User: The target is a polyketide cyclase from Actinomycetes.

Target sequence: MPELVEQVEVDAPPEQVWAALVDWDRQGEWMLLTDVRAGAHDGQGVGGELAATTGVRLPGPLGGRRLGVLDTMLITGWEPPRRVDVRHTGRVVRGTGTFEVRPRDGGGSTFVWTEGLDLPLGALGRAGWPLVRPVMAAGVRLSLRRFAAYARAHPA

Starting minibinder: DDEVLLDLELFVMVEDPDTVLPFTVTIYRDKDGNIVIKVEVDYFLHMRTGKRLPIGKTYIIIFPADDQ

The two are predicted to dock like this:
């Protein structure tokens, strides 16, 4: 199973980074092209639910409409202020995800995003995956740079 | 014995910003060699409550094997 692992250094203590992370409704401020909504239990703790939409605005007379990928998740691990584990529960977007907050020497944090995606895309999707994966990885890296600024400025 | 060539789940946003219309596009080769495109629209999803309002529509296009 392919994994995507990306990380960023954040100049904030782990508790502040954690608070920024689990403020789920604000994740669109740093994740590219993505809105996140908390569902069950406000997305807090094991059994919490999240829904994410990643997509682009359609041009022209449909203005404001978005087309994209739906990613629904169940929280399966919850270890504040260090770690959240999720399972992707969609029909196509499946697998596991992890957000981890590691304390860093000097008082900051390392924020690690891991995705273990199981994408039953069919034969053509599997053939195209080597082209998609680098784009997705670059998008995640850019989102993590934005997270570092977002988390440092987060009020909690 | 069908061979799945592509399987995607997409969404479109409706007027309510918390409601999406997910749909699945599957392209496969059936056992007779036909290429079939199937679009399934199963429900509206409200993202904050998780509620699903059923629709249950399926759209199918078939490209016949070898006979054009």
């Amino acid at each position: 199973m392919p994994e995507l692992v990306e990380q960023v250094e954040v100049d904030a203590p782990p508790e502040q980074v954690w608070a920024a992370l689990v403020d789920w409704d604000r994740q669109g401020e740093w994740m590219l092209l993505t809105d996140v909504r908390a569902g069950a239990h406000d997305g807090q703790g094991v059994g919490g639910e999240l829904a994410a939409t990643t997509g682009v605005r359609l041009p022209g007379p449909l203005g404001g409409r978005r087309l994209g990928v739906l990613d629904t998740m169940l929280i399966t691990g919850w270890e504040p202020p260090r770690r959240v584990d999720v399972r992707h529960t969609g029909r196509v977007v499946r697998g596991t995800g992890t957000f981890e907050v590691r304390p860093r020497d000097g008082g900051g944090s390392t924020f690690v995003w891991t995705e273990g995606l199981d994408l039953p895309l069919g034969a053509l999707g599997r053939a195209g995956w080597p082209l998609v994966r680098p784009v997705m990885a670059a998008g995640v890296r850019l989102s993590l740079r934005r997270f570092a600024a977002y988390a440092r400025a987060h009020p909690a | 014995d069908d061979e799945v060539l592509l399987d995607l789940e997409l969404f479109v946003m409706v007027e309510d910003p918390d409601t999406v219309l997910p749909f699945t596009v599957t392209i496969y080769r059936d056992k007779d060699g036909n290429i079939v495109i199937k679009v399934e629209v199963d429900y509206f999803l409200h993202m904050r409550t998780g509620k699903r309002l059923p629709i249950g529509k399926t759209y199918i296009i078939i490209f016949p094997a070898d006979d054009q």

All structures and binding outcomes here come from computation rather than experiment.

The first trial is E9->K. The binder's E9, in its first strand, hydrogen-bonds to the backbone of target R91 and rests against V92. What happens?

Model: The variant is less likely to bind, by the model, and has no reliable placement on the target. Lysine probably brings an unwelcome positive charge close to target R91. The starting design remains the parent.

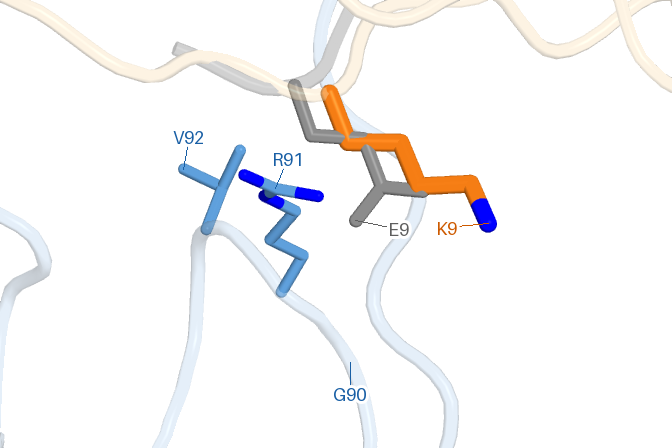
E9->K near target G90, R91 and V92, with the old side chain gray, the new one orange and target residues blue. Dashes in these pictures mark polar contacts in a single prediction; only those that persist from model to model count as bonds in the text.

User: What about V12->L? Binder V12, on the same strand, only grazes target R66 and L67.

Model: This is a predicted gain, and it becomes the parent. L12 lightly brushes target L58, R65, R66 and L67. Elsewhere, binder E9 gains a hydrogen bond to the target's V92 backbone, F11 reaches target T54, and E15 forms a salt bridge with target R65. The longer side chain may help by adjusting how the strand sits.

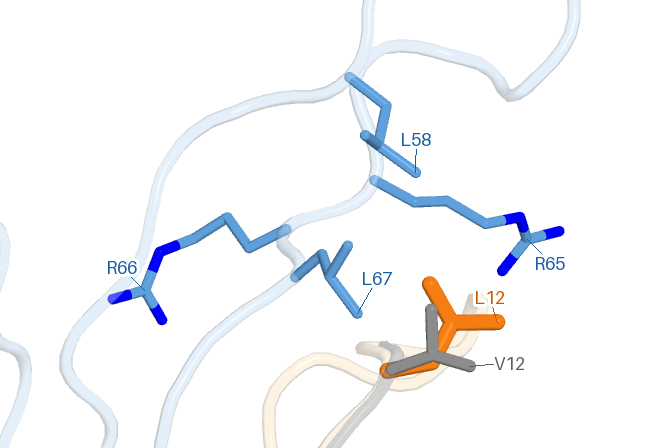
V12->L beside target L58, R65, R66 and L67.

User: Binder F11 lies against target T53, T54 and R66 through L70, with a backbone hydrogen bond to G68. How does F11->P fare?

Model: It gives a large predicted loss, and the model cannot settle on a bound arrangement. Proline lacks the amide hydrogen used in strand pairing and cannot cover the surface a phenyl ring does, so both interactions probably suffer.

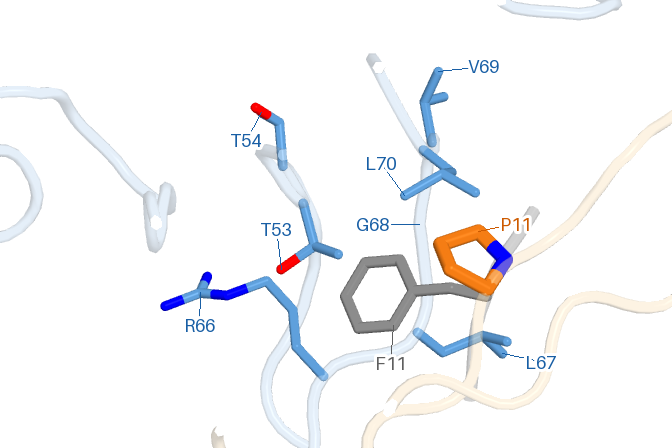
F11->P with target T53, T54 and R66 through L70.

User: In a binder loop, R48 forms a salt bridge with target D25 but sits near the like charge of target R37. What does R48->Y do?

Model: By the model, binding becomes less likely. Y48 leans on target R37 and binder M47 picks up target T53, but the salt bridge is gone. That charge pair seems worth more than the added packing and relief from repulsion.

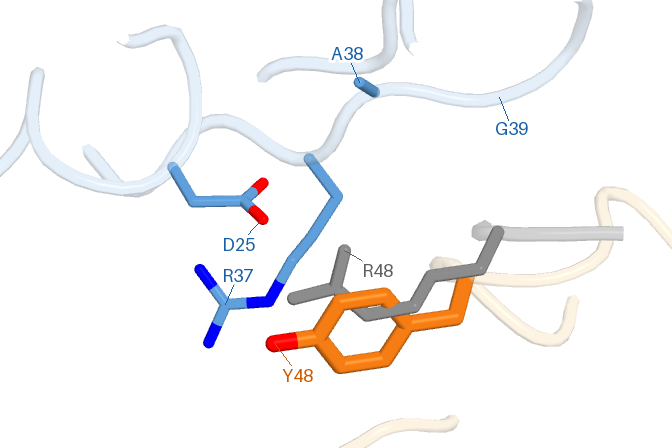
R48->Y near target D25, R37, A38 and G39.

User: Next is V14->Q, at a binder loop position that only skims target R65.

Model: The variant is more likely to bind, by the model, so Q14 is carried forward. It still hardly meets target R65, but binder V4, E9 and L12 now pack against target G122, G90 and L67, respectively. A polar side chain may suit this loop better, though its own contacts do not explain the gain.

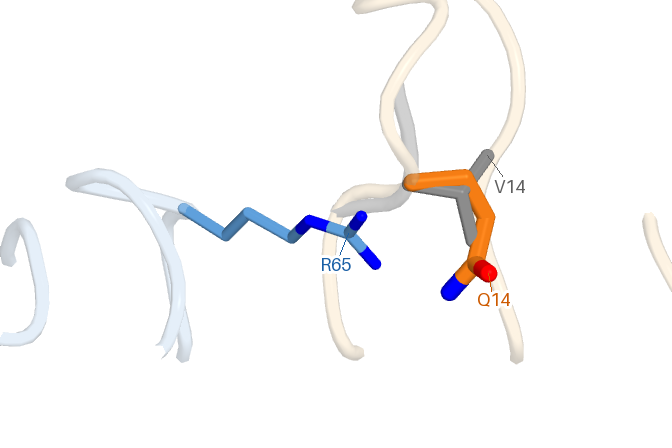
V14->Q beside target R65.

User: In this parent, D7 on the binder's first strand has a salt bridge to target R91, plus packing and a backbone hydrogen bond with target L121. What comes of D7->I?

Model: A large predicted loss follows, with no dependable bound structure. Isoleucine cannot pair with the charge of target R91, an interaction this parent may rely on.

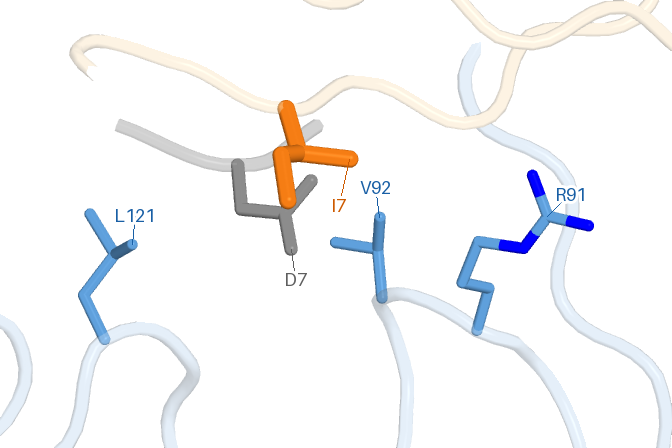
D7->I with target R91, V92 and L121.

User: And D7->W, replacing the same aspartate that contacts target R91 and L121?

Model: This too is far less likely to bind, by the model, and its placement is uncertain. Two differently shaped hydrophobic residues fare alike, which suggests that the missing salt bridge is the shared problem. The parent keeps D7.

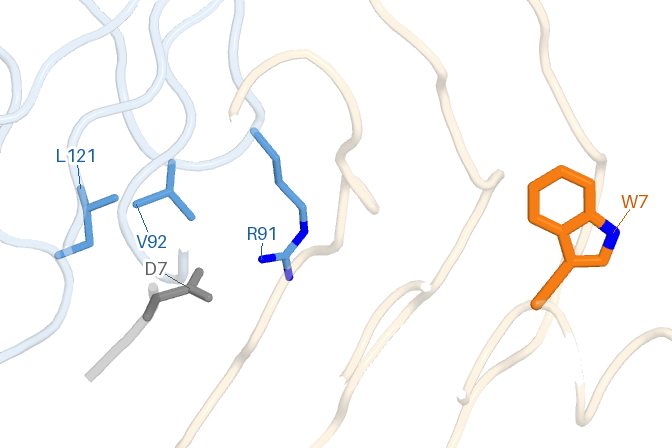
D7->W laid onto the parent's pose, with target R91, V92 and L121.

User: Binder L12 now rests against target L67. What about L12->A?

Model: The predicted loss is large. A12 merely grazes target R66, while binder E9 loses its packing with target G90, and M13 with target R65. A methyl group is probably too short to reach target L67 and steady the strand, consistent with leucine also outdoing valine here.

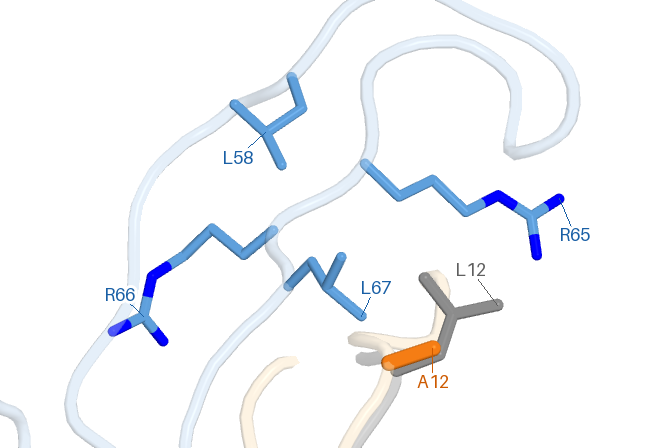
L12->A beside target L58, R65, R66 and L67.

User: On the same strand, binder L10 sits against target G68. How does L10->V compare?

Model: It is less likely to bind than the parent, by the model. V10 scarcely reaches target G68, and binder E9 loses both its packing with target G90 and its hydrogen bond to the V92 backbone. The shorter side chain appears to loosen this stretch.

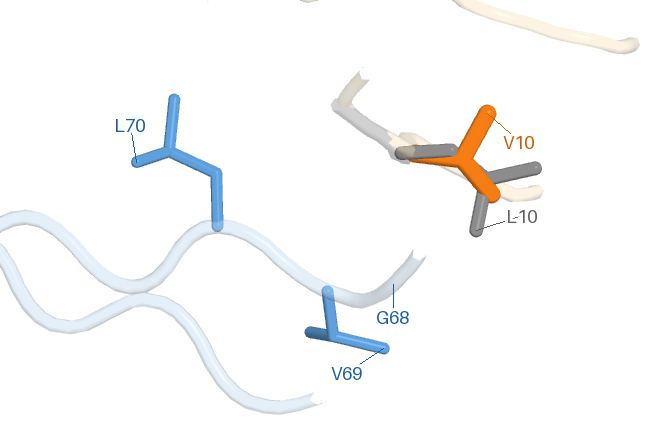
L10->V with target G68, V69 and L70.

User: Binder M13, further along, contacts target R65 and R66 and pairs its backbone with R66. What happens with M13->W?

Model: Binding becomes far less likely, by the model, and no trustworthy pose emerges. Flexible methionine can lie along arginine side chains, whereas a rigid indole may not fit without disturbing the backbone pairing.

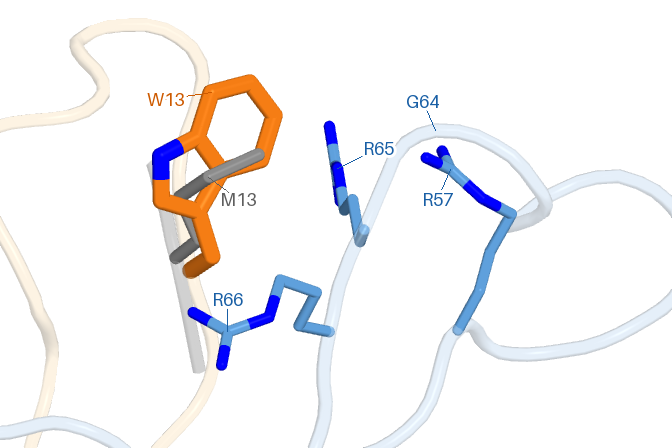
M13->W near target R57, G64, R65 and R66.

User: On the binder's second strand, T24 touches target R91. What does T24->L give?

Model: It gives a predicted gain and joins the parent. L24 still lies against target R91, whose charged partners change: binder E9 gains a salt bridge to it and binder E40 loses one. E9 also gives up its packing with target G90 and its hydrogen bond to V92. Leucine plausibly suits the arginine's hydrocarbon stem while leaving the charged tip available.

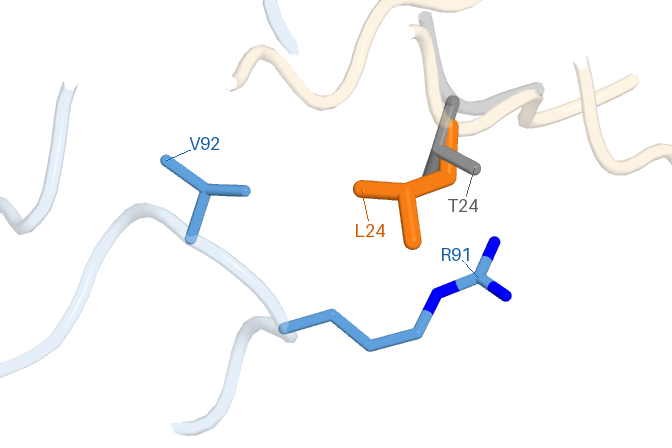
T24->L beside target R91 and V92.

User: D7->I comes up on this parent too. Here binder D7 has packing and a backbone hydrogen bond with target L121, and no salt bridge. What is the result?

Model: This time the variant is more likely to bind, by the model, and I7 is kept. It retains the backbone bond but not the packing, so its contacts do not explain the gain. The two parents differ only by T24->L. With binder E9 now pairing with target R91, the aspartate may be dispensable, letting isoleucine's preference for strands count.

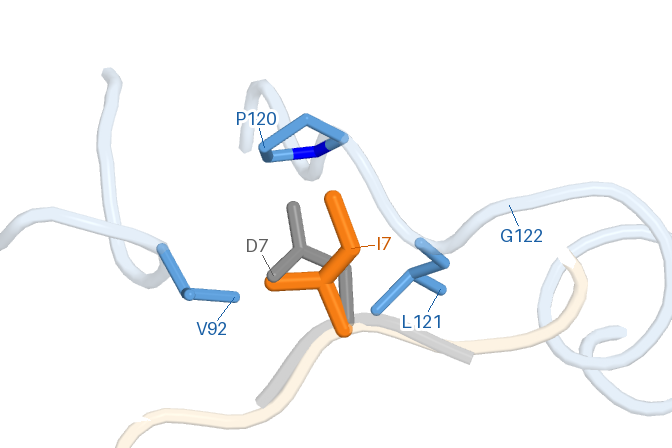
D7->I with target V92, P120, L121 and G122.

User: What about L24->K, where the binder's leucine lies against target R91?

Model: That is a large predicted loss. K24 contacts target V92 instead, binder I7 loses its backbone bond to target L121, and binder L10 leaves target V69. Repulsion between the lysine and target R91 probably unsettles the neighboring strand.

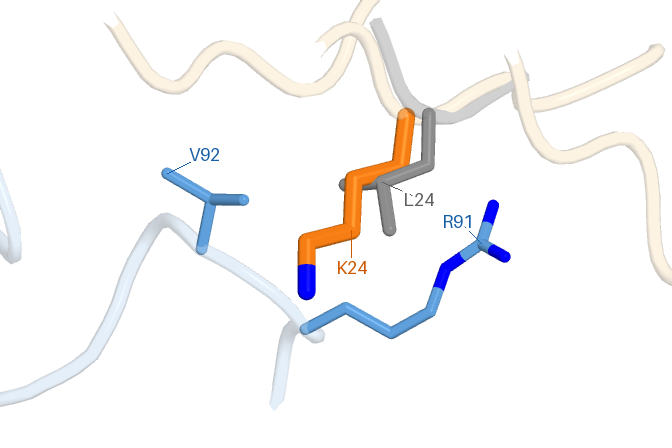
L24->K beside target R91 and V92.

User: Binder L10 now covers target G68 and V69. How does L10->M do?

Model: By the model, it is far less likely to bind. M10 shifts to target L67 and G68, and binder E9 reaches target L70. Meanwhile, binder V4 loses its backbone bond to target A123, and binder L5 loses those to A123 and L124. Methionine may reseat the strand at the expense of its N-terminal end. Given the valine result, leucine's particular shape seems to matter.

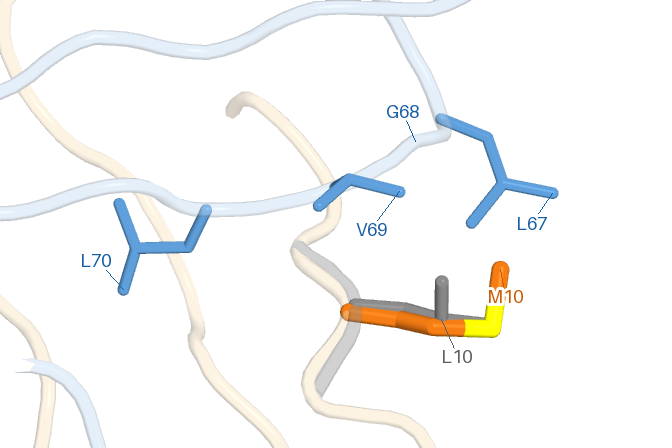
L10->M with target L67, G68, V69 and L70.

User: Early in the first strand, binder V4 makes a backbone hydrogen bond with target A123. What follows from V4->A?

Model: The model predicts a large loss and cannot place the binder with confidence. Alanine could make the same bond, so the contact alone does not explain this. Valine's stronger strand preference may hold the backbone in position.

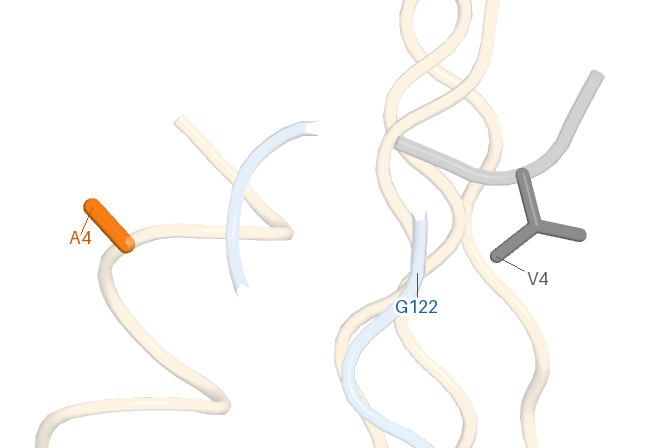
V4->A laid onto the parent's pose, beside target G122.

User: And F11->V? Binder F11 still spans target T53, T54 and R66 through L70, with its backbone bonded to G68.

Model: It is a predicted loss, so F11 stays. V11 keeps the backbone bond and touches target T53, G68, V69 and L70, but misses T54, R66 and L67. Binder I7, L12 and L45 gain packing with target P120, L67 and L70, respectively, while binder E9 loses its bond to the target's R91 backbone and binder L10 leaves G68 and V69. Valine probably preserves the strand pairing that proline disrupts, yet lacks the ring's reach.

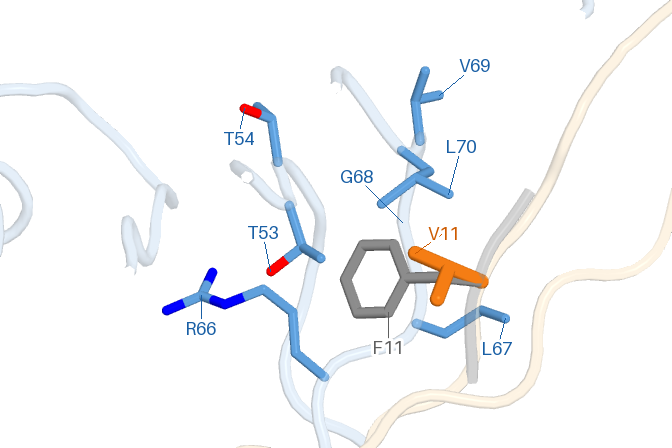
F11->V with target T53, T54 and R66 through L70.

User: Which design is best overall, and what does this target want from a binder?

Model: The best carries D7->I + V12->L + V14->Q + T24->L. By the model, it is far more likely to bind than the start, and its interface is predicted with confidence.

Final sequence: DDEVLLILELFLMQEDPDTVLPFLVTIYRDKDGNIVIKVEVDYFLHMRTGKRLPIGKTYIIIFPADDQ

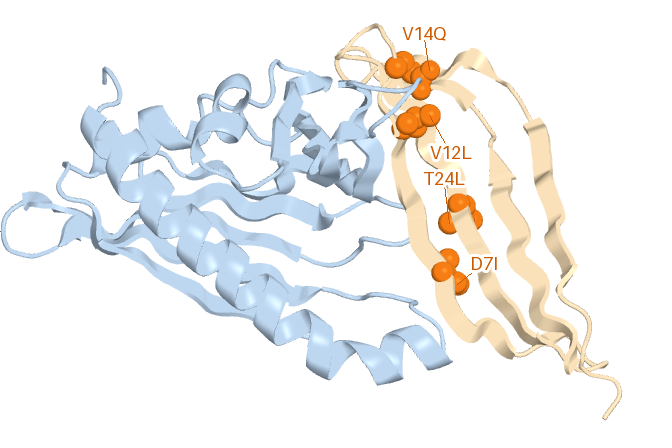
The whole final complex, with the target pale blue, the binder pale orange and side chains that differ from the start as orange spheres.

The predictions favor a binder strand held by backbone hydrogen bonds to two target segments: binder V4, L5 and I7 meet the target's L121 to G125 stretch, while binder F11 and M13 pair with target G68 and R66. Along that strand, they favor valine at 4, leucine at 10 and 12, a broad aromatic ring at 11 and flexible methionine at 13, followed by polar glutamine at 14.

Around target R91, they favor leucine at binder position 24 and acidic partners, here binder E9 and D42. Isoleucine at binder position 7 is favored only with L24 present. In the binder's loops, R48 pairs with target D25, D18 pairs with target R37, and M47 rests on target R37, A51 and T53.

The predictions argue against lysine near target R91, proline in the pairing strand, smaller side chains at binder positions 4, 10, 11 and 12, methionine at 10 and tryptophan at 13. They also caution against removing the charge at binder position 7 or 48 while it holds a salt bridge.